Student: The target is a putative phosphomutase of the TIGR03848 family, from Actinomycetes: MSRVVVSPLQRCQETVAGLVGQRGIEPVVEERLAEVDYGDWTGRKISELTDQELWKVVQQHPSAAVFPGGEGLAQVQARAVAAVREHDRMLGARDVWLLCSHGDVIKSVLADALGLHLDSFQRIVVDPCSVSVVRYTETRPFVLKVNDTGGDVSGLLPPPESQSSDAVVGGSTGKQD

The starting design is a 64-residue minibinder: MRRRSISFEIEVEYKKNGEKKTRSLSVTNDDDDDDDNIVILFYIGDDDDDVKVRLVRILIDSFR

Folding the sequences together gives this model.
């Protein structure tokens, strides 16, 4: 493993700090892998947002979703995919590298790798602490794993409150700085 | 033909009771002698999740 690329969020950098220190490599902070800037939604709970028209757009038409005071999801996909492709080009042959980032950012990269339109990216589930794996070739990528959590299937059971299966935007809209 | 095996060791601490578990994950890929790179996409989760995570170890083996 020749490179570890991290979102600028301090918690991402802390998650990999022991790993990169033992290997004697310096992590690369990649601003293009930062969490979605949710603008006015930042720090709000999902339960406060589900009645808003933008919530419907995020669920049903993500490529048109733009967070007031923040980013659009199409913009997020574009910056994340560009970053991944740039790092892939900078690596030698047959290399393995790691990126540490956020749910919607990772889903956007997976959707691109699958040739899945961004409007369907909510069909991809990634859970906290999960690993997804993509092989990049000279022409097209191959998705090798999605949402690997180590074989535990207990999280696939319906929650006790039996709520909607709508995708949750990153699990939350992020925290204040 | 080569084969790459990638193994992960992830420490998960459950915030509710402080219990720690180690997750072990692996990916094996048959490499068709192309110059292909593999990216590992790790989702750290949010602060509001019930877990805290550390990536403890990644091992990468290449075989023929």
């Amino acid at each position: 493993m020749s490179r570890v690329v991290v979102s600028p969020l301090q918690r991402c950098q802390e998650t990999v700090a022991g790993l990169v220190g033992q290997r004697g490599i310096e992590p690369v902070v990649e601003e293009r892998l930062a969490e979605v800037d949710y603008g006015d939604w930042t720090g709000r709970k999902i339960s406060e947002l589900t009645d808003q028209e933008l919530w419907k757009v995020v669920q049903q038409h993500p490529s048109a979703a733009v967070f007031p005071g923040g980013e659009g999801l199409a913009q997020v996909q574009a910056r994340a995919v560009a970053a991944v492709r740039e790092h892939d080009r900078m690596l030698g042959a047959r290399d393995v590298w790691l990126l540490c980032s956020h749910g919607d950012v990772i889903k956007s990269v997976l959707a691109d790798a699958l040739g899945l339109h961004l409007d369907s990216f909510q069909r991809i589930v990634v859970d906290p602490c999960s690993v997804s794996v993509v092989r990049y070739t000279e022409t097209r990528p191959f998705v090798l794993k999605v949402n690997d959590t180590g074989g535990d299937v207990s999280g696939l059971l319906p929650p006790p409150e039996s709520q909607s299966s709508d995708a949750v935007v990153g699990g939350s809209t992020g925290k204040q700085d | 033909m080569r084969r790459r095996s990638i193994s992960f060791e992830i420490e998960v601490e459950y915030k509710k009771n402080g219990e720690k578990k180690t997750r072990s994950l692996s990916v094996t890929n048959d490499d068709d002698d192309d110059d292909d790179n593999i990216v590992i996409l790790f989702y750290i989760g949010d602060d509001d999740d019930d877990v805290k995570v550390r990536l403890v170890r990644i091992l990468i083996d290449s075989f023929r």

How does it sit?

Tutor: Its third strand, Asn37 to Tyr43, runs between two target segments, pairing backbones with both. The other strands cover largely hydrophobic surface, while aspartate-rich loops lie near target arginines. The structures and the direction of every binding change are computed predictions, with no measurement to confirm them. Each design is compared with the best so far, the baseline.

Student: What happens with serine in place of Phe42, alanine in place of Tyr43 and isoleucine in place of Arg57?

Tutor: Predicted affinity is far lower, and the binder cannot be placed reliably. In the baseline, Phe42 rests against target Thr15, Cys100, Cys129 and Val131, and Tyr43 against target His102, Val126 and Pro128. Arg57 only grazes the target. Losing both rings is the likely cause, though no replacement is isolated.

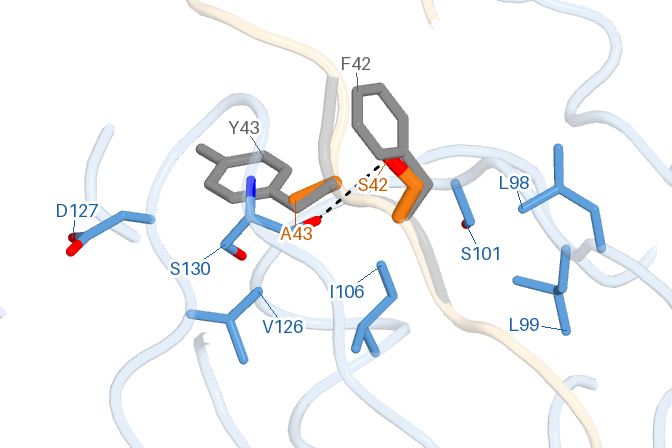
Serine in place of Phe42 and alanine in place of Tyr43 near target Leu99, Ser101 and Val126, with old side chains gray, new ones orange and target residues blue. Each close-up shows one of several predicted models, with close polar atoms joined by dashes; some don't hold up in repeat predictions, and the text doesn't count them.

Student: And glutamate in place of Asp34?

Tutor: Predicted binding is about the same. Asp34 brushes target Arg94, and the longer glutamate finds no lasting partner. The baseline stays.

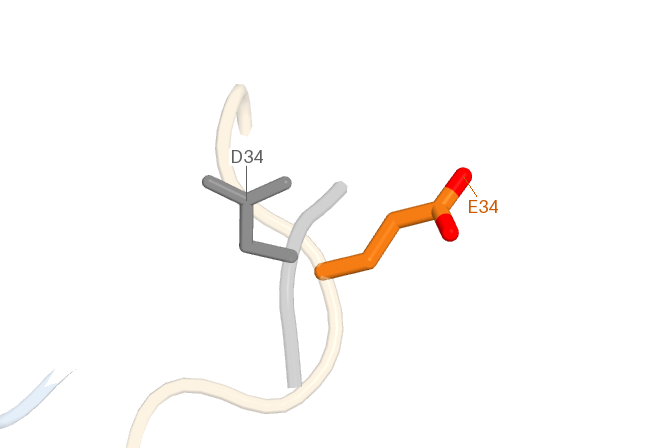
Glutamate in place of Asp34, with no target residue close enough to draw.

Student: What about phenylalanine in place of Asn37, valine in place of Ile44 and lysine in place of Arg54?

Tutor: That design is predicted to bind worse, and its placement is uncertain. Asn37 hydrogen-bonds to target Asp88 and the backbone of target Gly92, Arg94 and Asp95. A phenyl ring cannot replace an amide's hydrogen bonds, making it a plausible culprit.

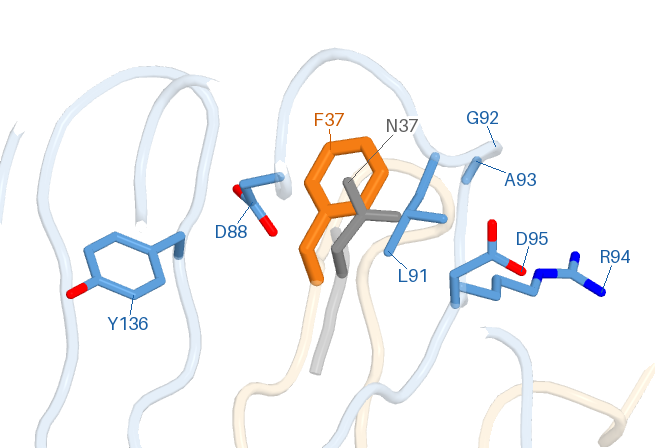
Phenylalanine in place of Asn37, near target Asp88, Gly92, Arg94 and Asp95.

Student: Glycine in place of Asp48?

Tutor: It underperforms in silico. The salt bridge to target Lys175 disappears, and elsewhere binder Phe8 and Asn29 lose packing. Glycine may also loosen the loop.

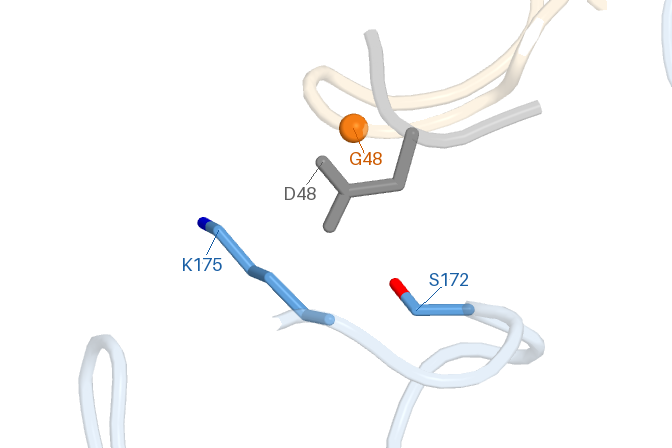
Glycine in place of Asp48, near target Ser172 and Lys175.

Student: How about glutamate in place of both Asp34 and Asp49, with valine in place of Ile44?

Tutor: Predicted affinity hardly moves. Valine loses target Cys100 but still meets target Arg11, Cys12 and Thr15, while Glu49 leaves target Pro128. Valine seems tolerated, which adds to the suspicion on Phe37 earlier. The starting design remains the baseline.

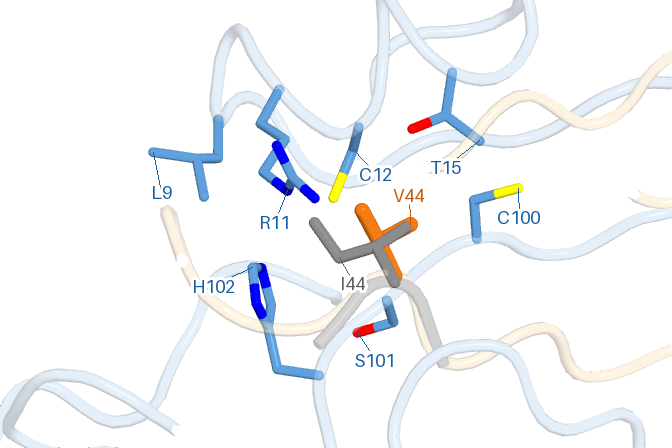
Valine in place of Ile44, near target Arg11, Cys12, Thr15 and Cys100.

Student: Phenylalanine in place of Leu25?

Tutor: This is a predicted gain and becomes the baseline. Both side chains lie against target Val131, Asp148, Thr149 and Gly150, so the broad, flat ring probably covers the same patch more fully. Binder Arg4 also gains a hydrogen bond to the backbone of target Arg94.

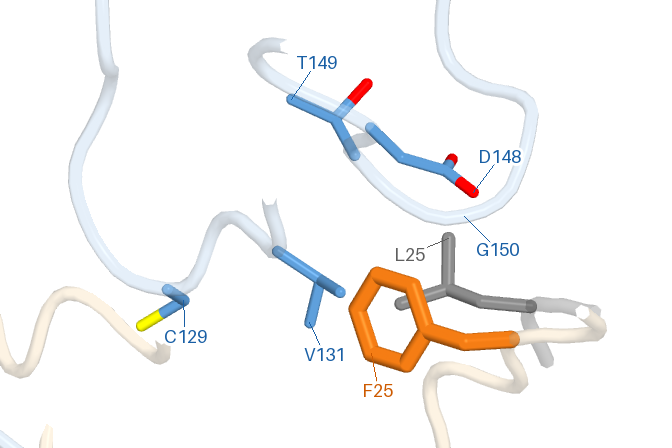
Phenylalanine in place of Leu25, near target Val131, Asp148, Thr149 and Gly150.

Student: What does isoleucine in place of Leu55 do?

Tutor: It is predicted to bind better and is carried forward. Isoleucine keeps the backbone hydrogen bond with target Thr15 and the contact with target Leu19, and adds packing against that threonine. Branching close to the backbone suits strands, which may also help.

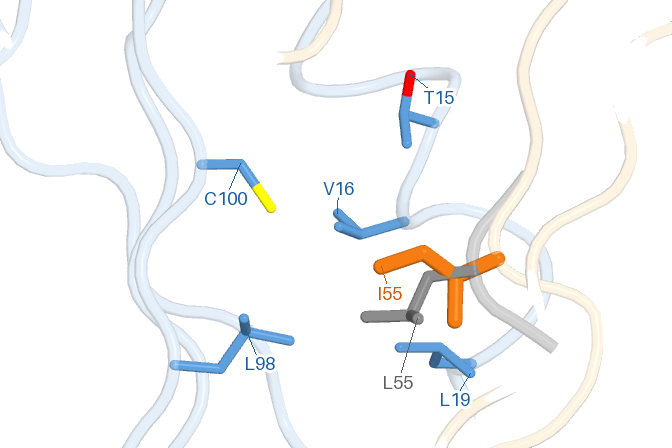
Isoleucine in place of Leu55, near target Thr15, Leu19 and Leu98.

Student: Threonine in place of Asp32?

Tutor: Predicted affinity is lower. The residue trades a backbone hydrogen bond to target Arg94 for packing against target Arg135, and binder Ile6 loses target Val96 and Trp97. Removing a negative charge near these arginines may contribute.

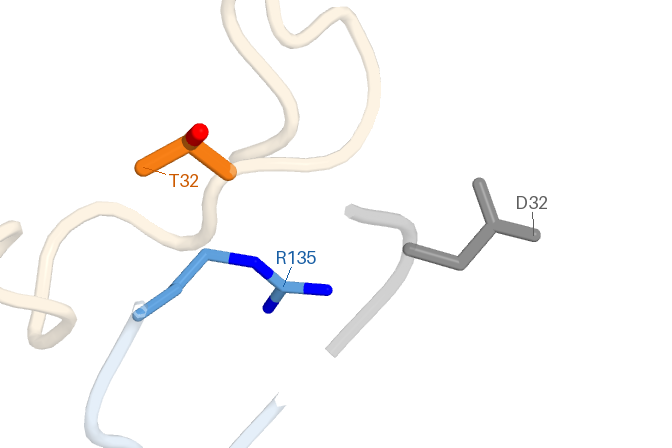
Threonine in place of Asp32 near target Arg135, with the old binder laid onto the new pose.

Student: Histidine in place of Val27?

Tutor: That brings a large predicted loss. Valine sits against target Val133, whereas histidine meets target Leu144 and Lys145 instead. The bigger, more polar ring probably fits poorly in that small hydrophobic site.

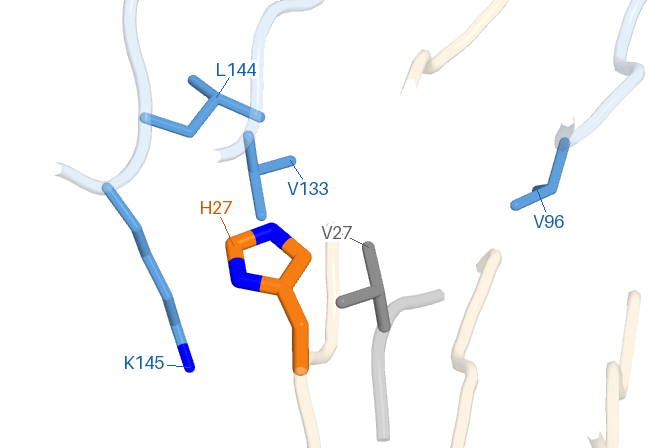
Histidine in place of Val27, near target Val133, Leu144 and Lys145.

Student: And lysine in place of the binder's Arg23?

Tutor: The design is predicted to bind far worse. Lysine keeps the charge and the hydrogen bonds to the backbone of target Cys129 and Thr149, so local contacts do not explain it. Elsewhere some packing is gained and some lost, and binder Arg4 loses its salt bridge to target Asp95.

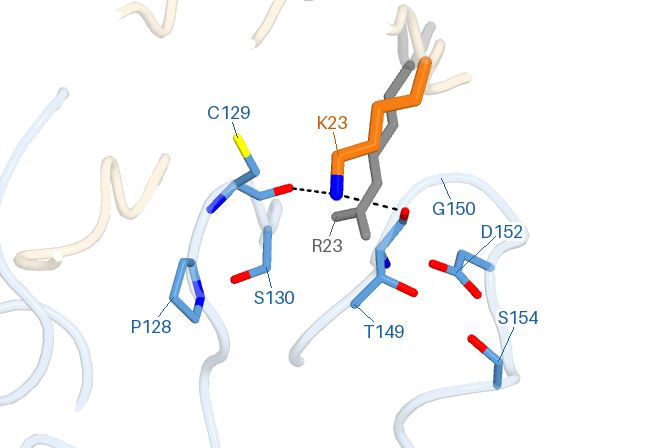
Lysine in place of Arg23, near target Cys129 and Thr149.

Student: What about tyrosine in place of Phe25, isoleucine in place of Leu41 and threonine in place of Ile44?

Tutor: Together they underperform in silico, so the baseline stands. Tyr25 adds a hydrogen bond to the backbone of target Cys129, and Thr44 adds one to target Thr15. However, Thr44 loses the backbone pairing with target Ser101, and Ile41 no longer reaches target Leu110. Those losses may outweigh the new bonds, but no single replacement can be blamed.

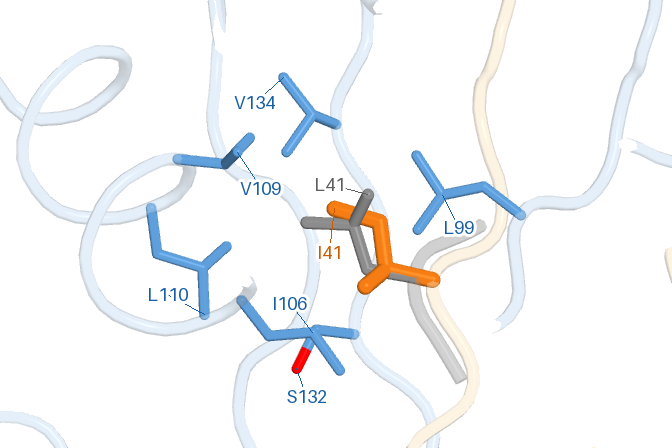
Isoleucine in place of Leu41, near target Leu99, Ile106 and Leu110.

Student: Proline in place of Ile44, serine in place of Asp46 and glutamine in place of Arg64?

Tutor: Predicted affinity is higher, and all three join the baseline. Pro44 gives up the pairing with target Ser101 and nestles against target Thr15 and Cys100. The backbones of Pro44 and Ser46 both hydrogen-bond to target Arg11, while binder position 64 has no lasting contact before or after. Proline may help shape the loop, though the credit cannot be divided.

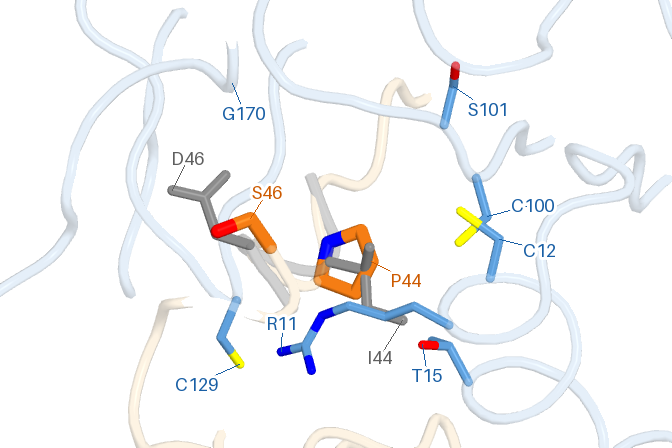
Proline in place of Ile44 and serine in place of Asp46, near target Arg11, Thr15 and Cys100.

Student: How does glutamate in place of Asp34 fare on this baseline?

Tutor: Again, predicted binding is essentially unchanged. A backbone hydrogen bond to target Arg94 goes, while binder Asp33 and Asp36 gain salt bridges to target Arg135, perhaps compensating. It is not kept.

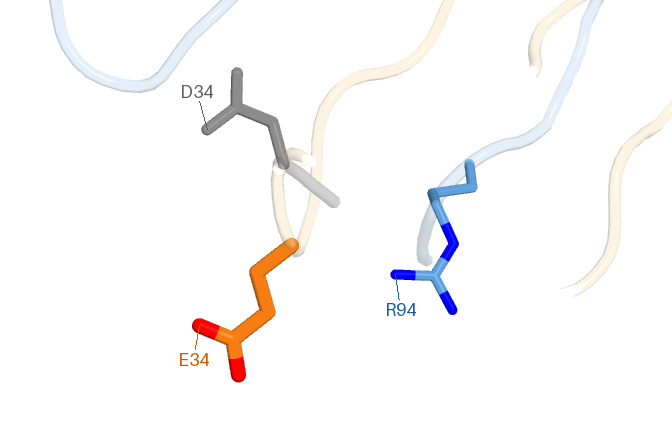
Glutamate in place of Asp34, near target Arg94.

Student: Serine in place of Phe63?

Tutor: It roughly matches the baseline in silico and is set aside. Neither side chain stays in contact with the target, so there is presumably little to lose.

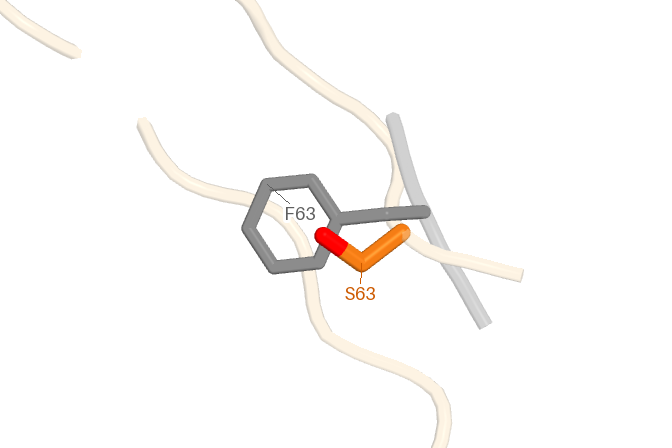
Serine in place of Phe63, with no target residue near enough to show.

Student: What about threonine in place of Ile6, serine in place of Asp48 and lysine in place of Val56?

Tutor: There is no clear predicted change, so the baseline holds. Thr6 still touches target Val96 and hydrogen-bonds to the backbone of target Arg94. Ser48 has no steady partner, and Lys56 only skims target Gly18 and Gln22.

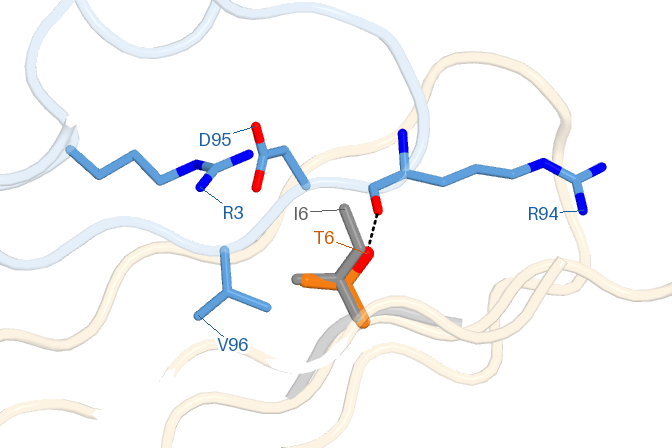
Threonine in place of Ile6, near target Arg94, Asp95 and Val96.

Student: And serine in place of Asp48 alone?

Tutor: Predicted affinity stays level, and serine is not adopted. In this baseline Asp48 already lacks its salt bridge to target Lys175. That, or serine being less flexible than glycine, could explain the contrast with the earlier replacement here.

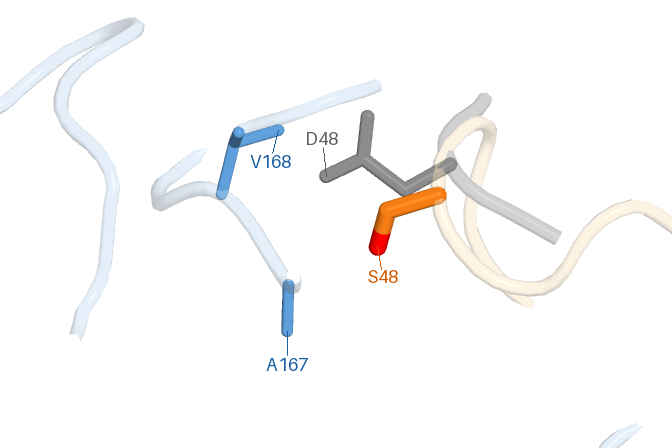
Serine in place of Asp48, near target Ala167 and Val168.

Student: Which design is best overall?

Tutor: The one carrying Phe25, Pro44, Ser46, Ile55 and Gln64. It is predicted to bind far better than the start, with a confidently modelled interface.

Its sequence is: MRRRSISFEIEVEYKKNGEKKTRSFSVTNDDDDDDDNIVILFYPGSDDDDVKVRIVRILIDSFQ

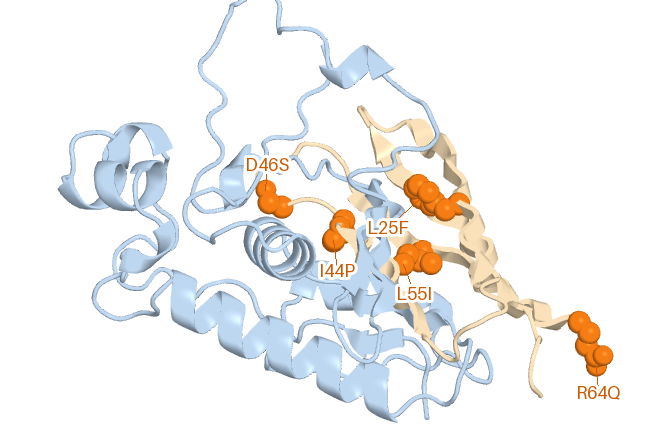
The final complex, with the target pale blue, the binder pale orange and side chains that differ from the start as orange spheres.

Student: So what does this target want from a binder?

Tutor: The predictions favor a central strand paired along both edges. On the binder, that means an amide at Asn37 to hydrogen-bond with a target loop, hydrophobic side chains from Ile38 to Leu41, and aromatic rings at Phe42 and Tyr43, although the strand's replacements all come in combinations.

Around it, they favor phenylalanine at binder position 25 over target Val131, isoleucine at 55 against target Thr15 and Leu19, a small hydrophobic residue at 27 and arginine at 23. Binder Pro44 and Ser46, as part of a combination, suit the region around target Arg11.

They argue against stripping the central rings, and against histidine at binder position 27, lysine at 23, threonine at 32 or glycine at 48. Swapping acids at 34 or changing the noncontacting Phe63 offers little predicted benefit.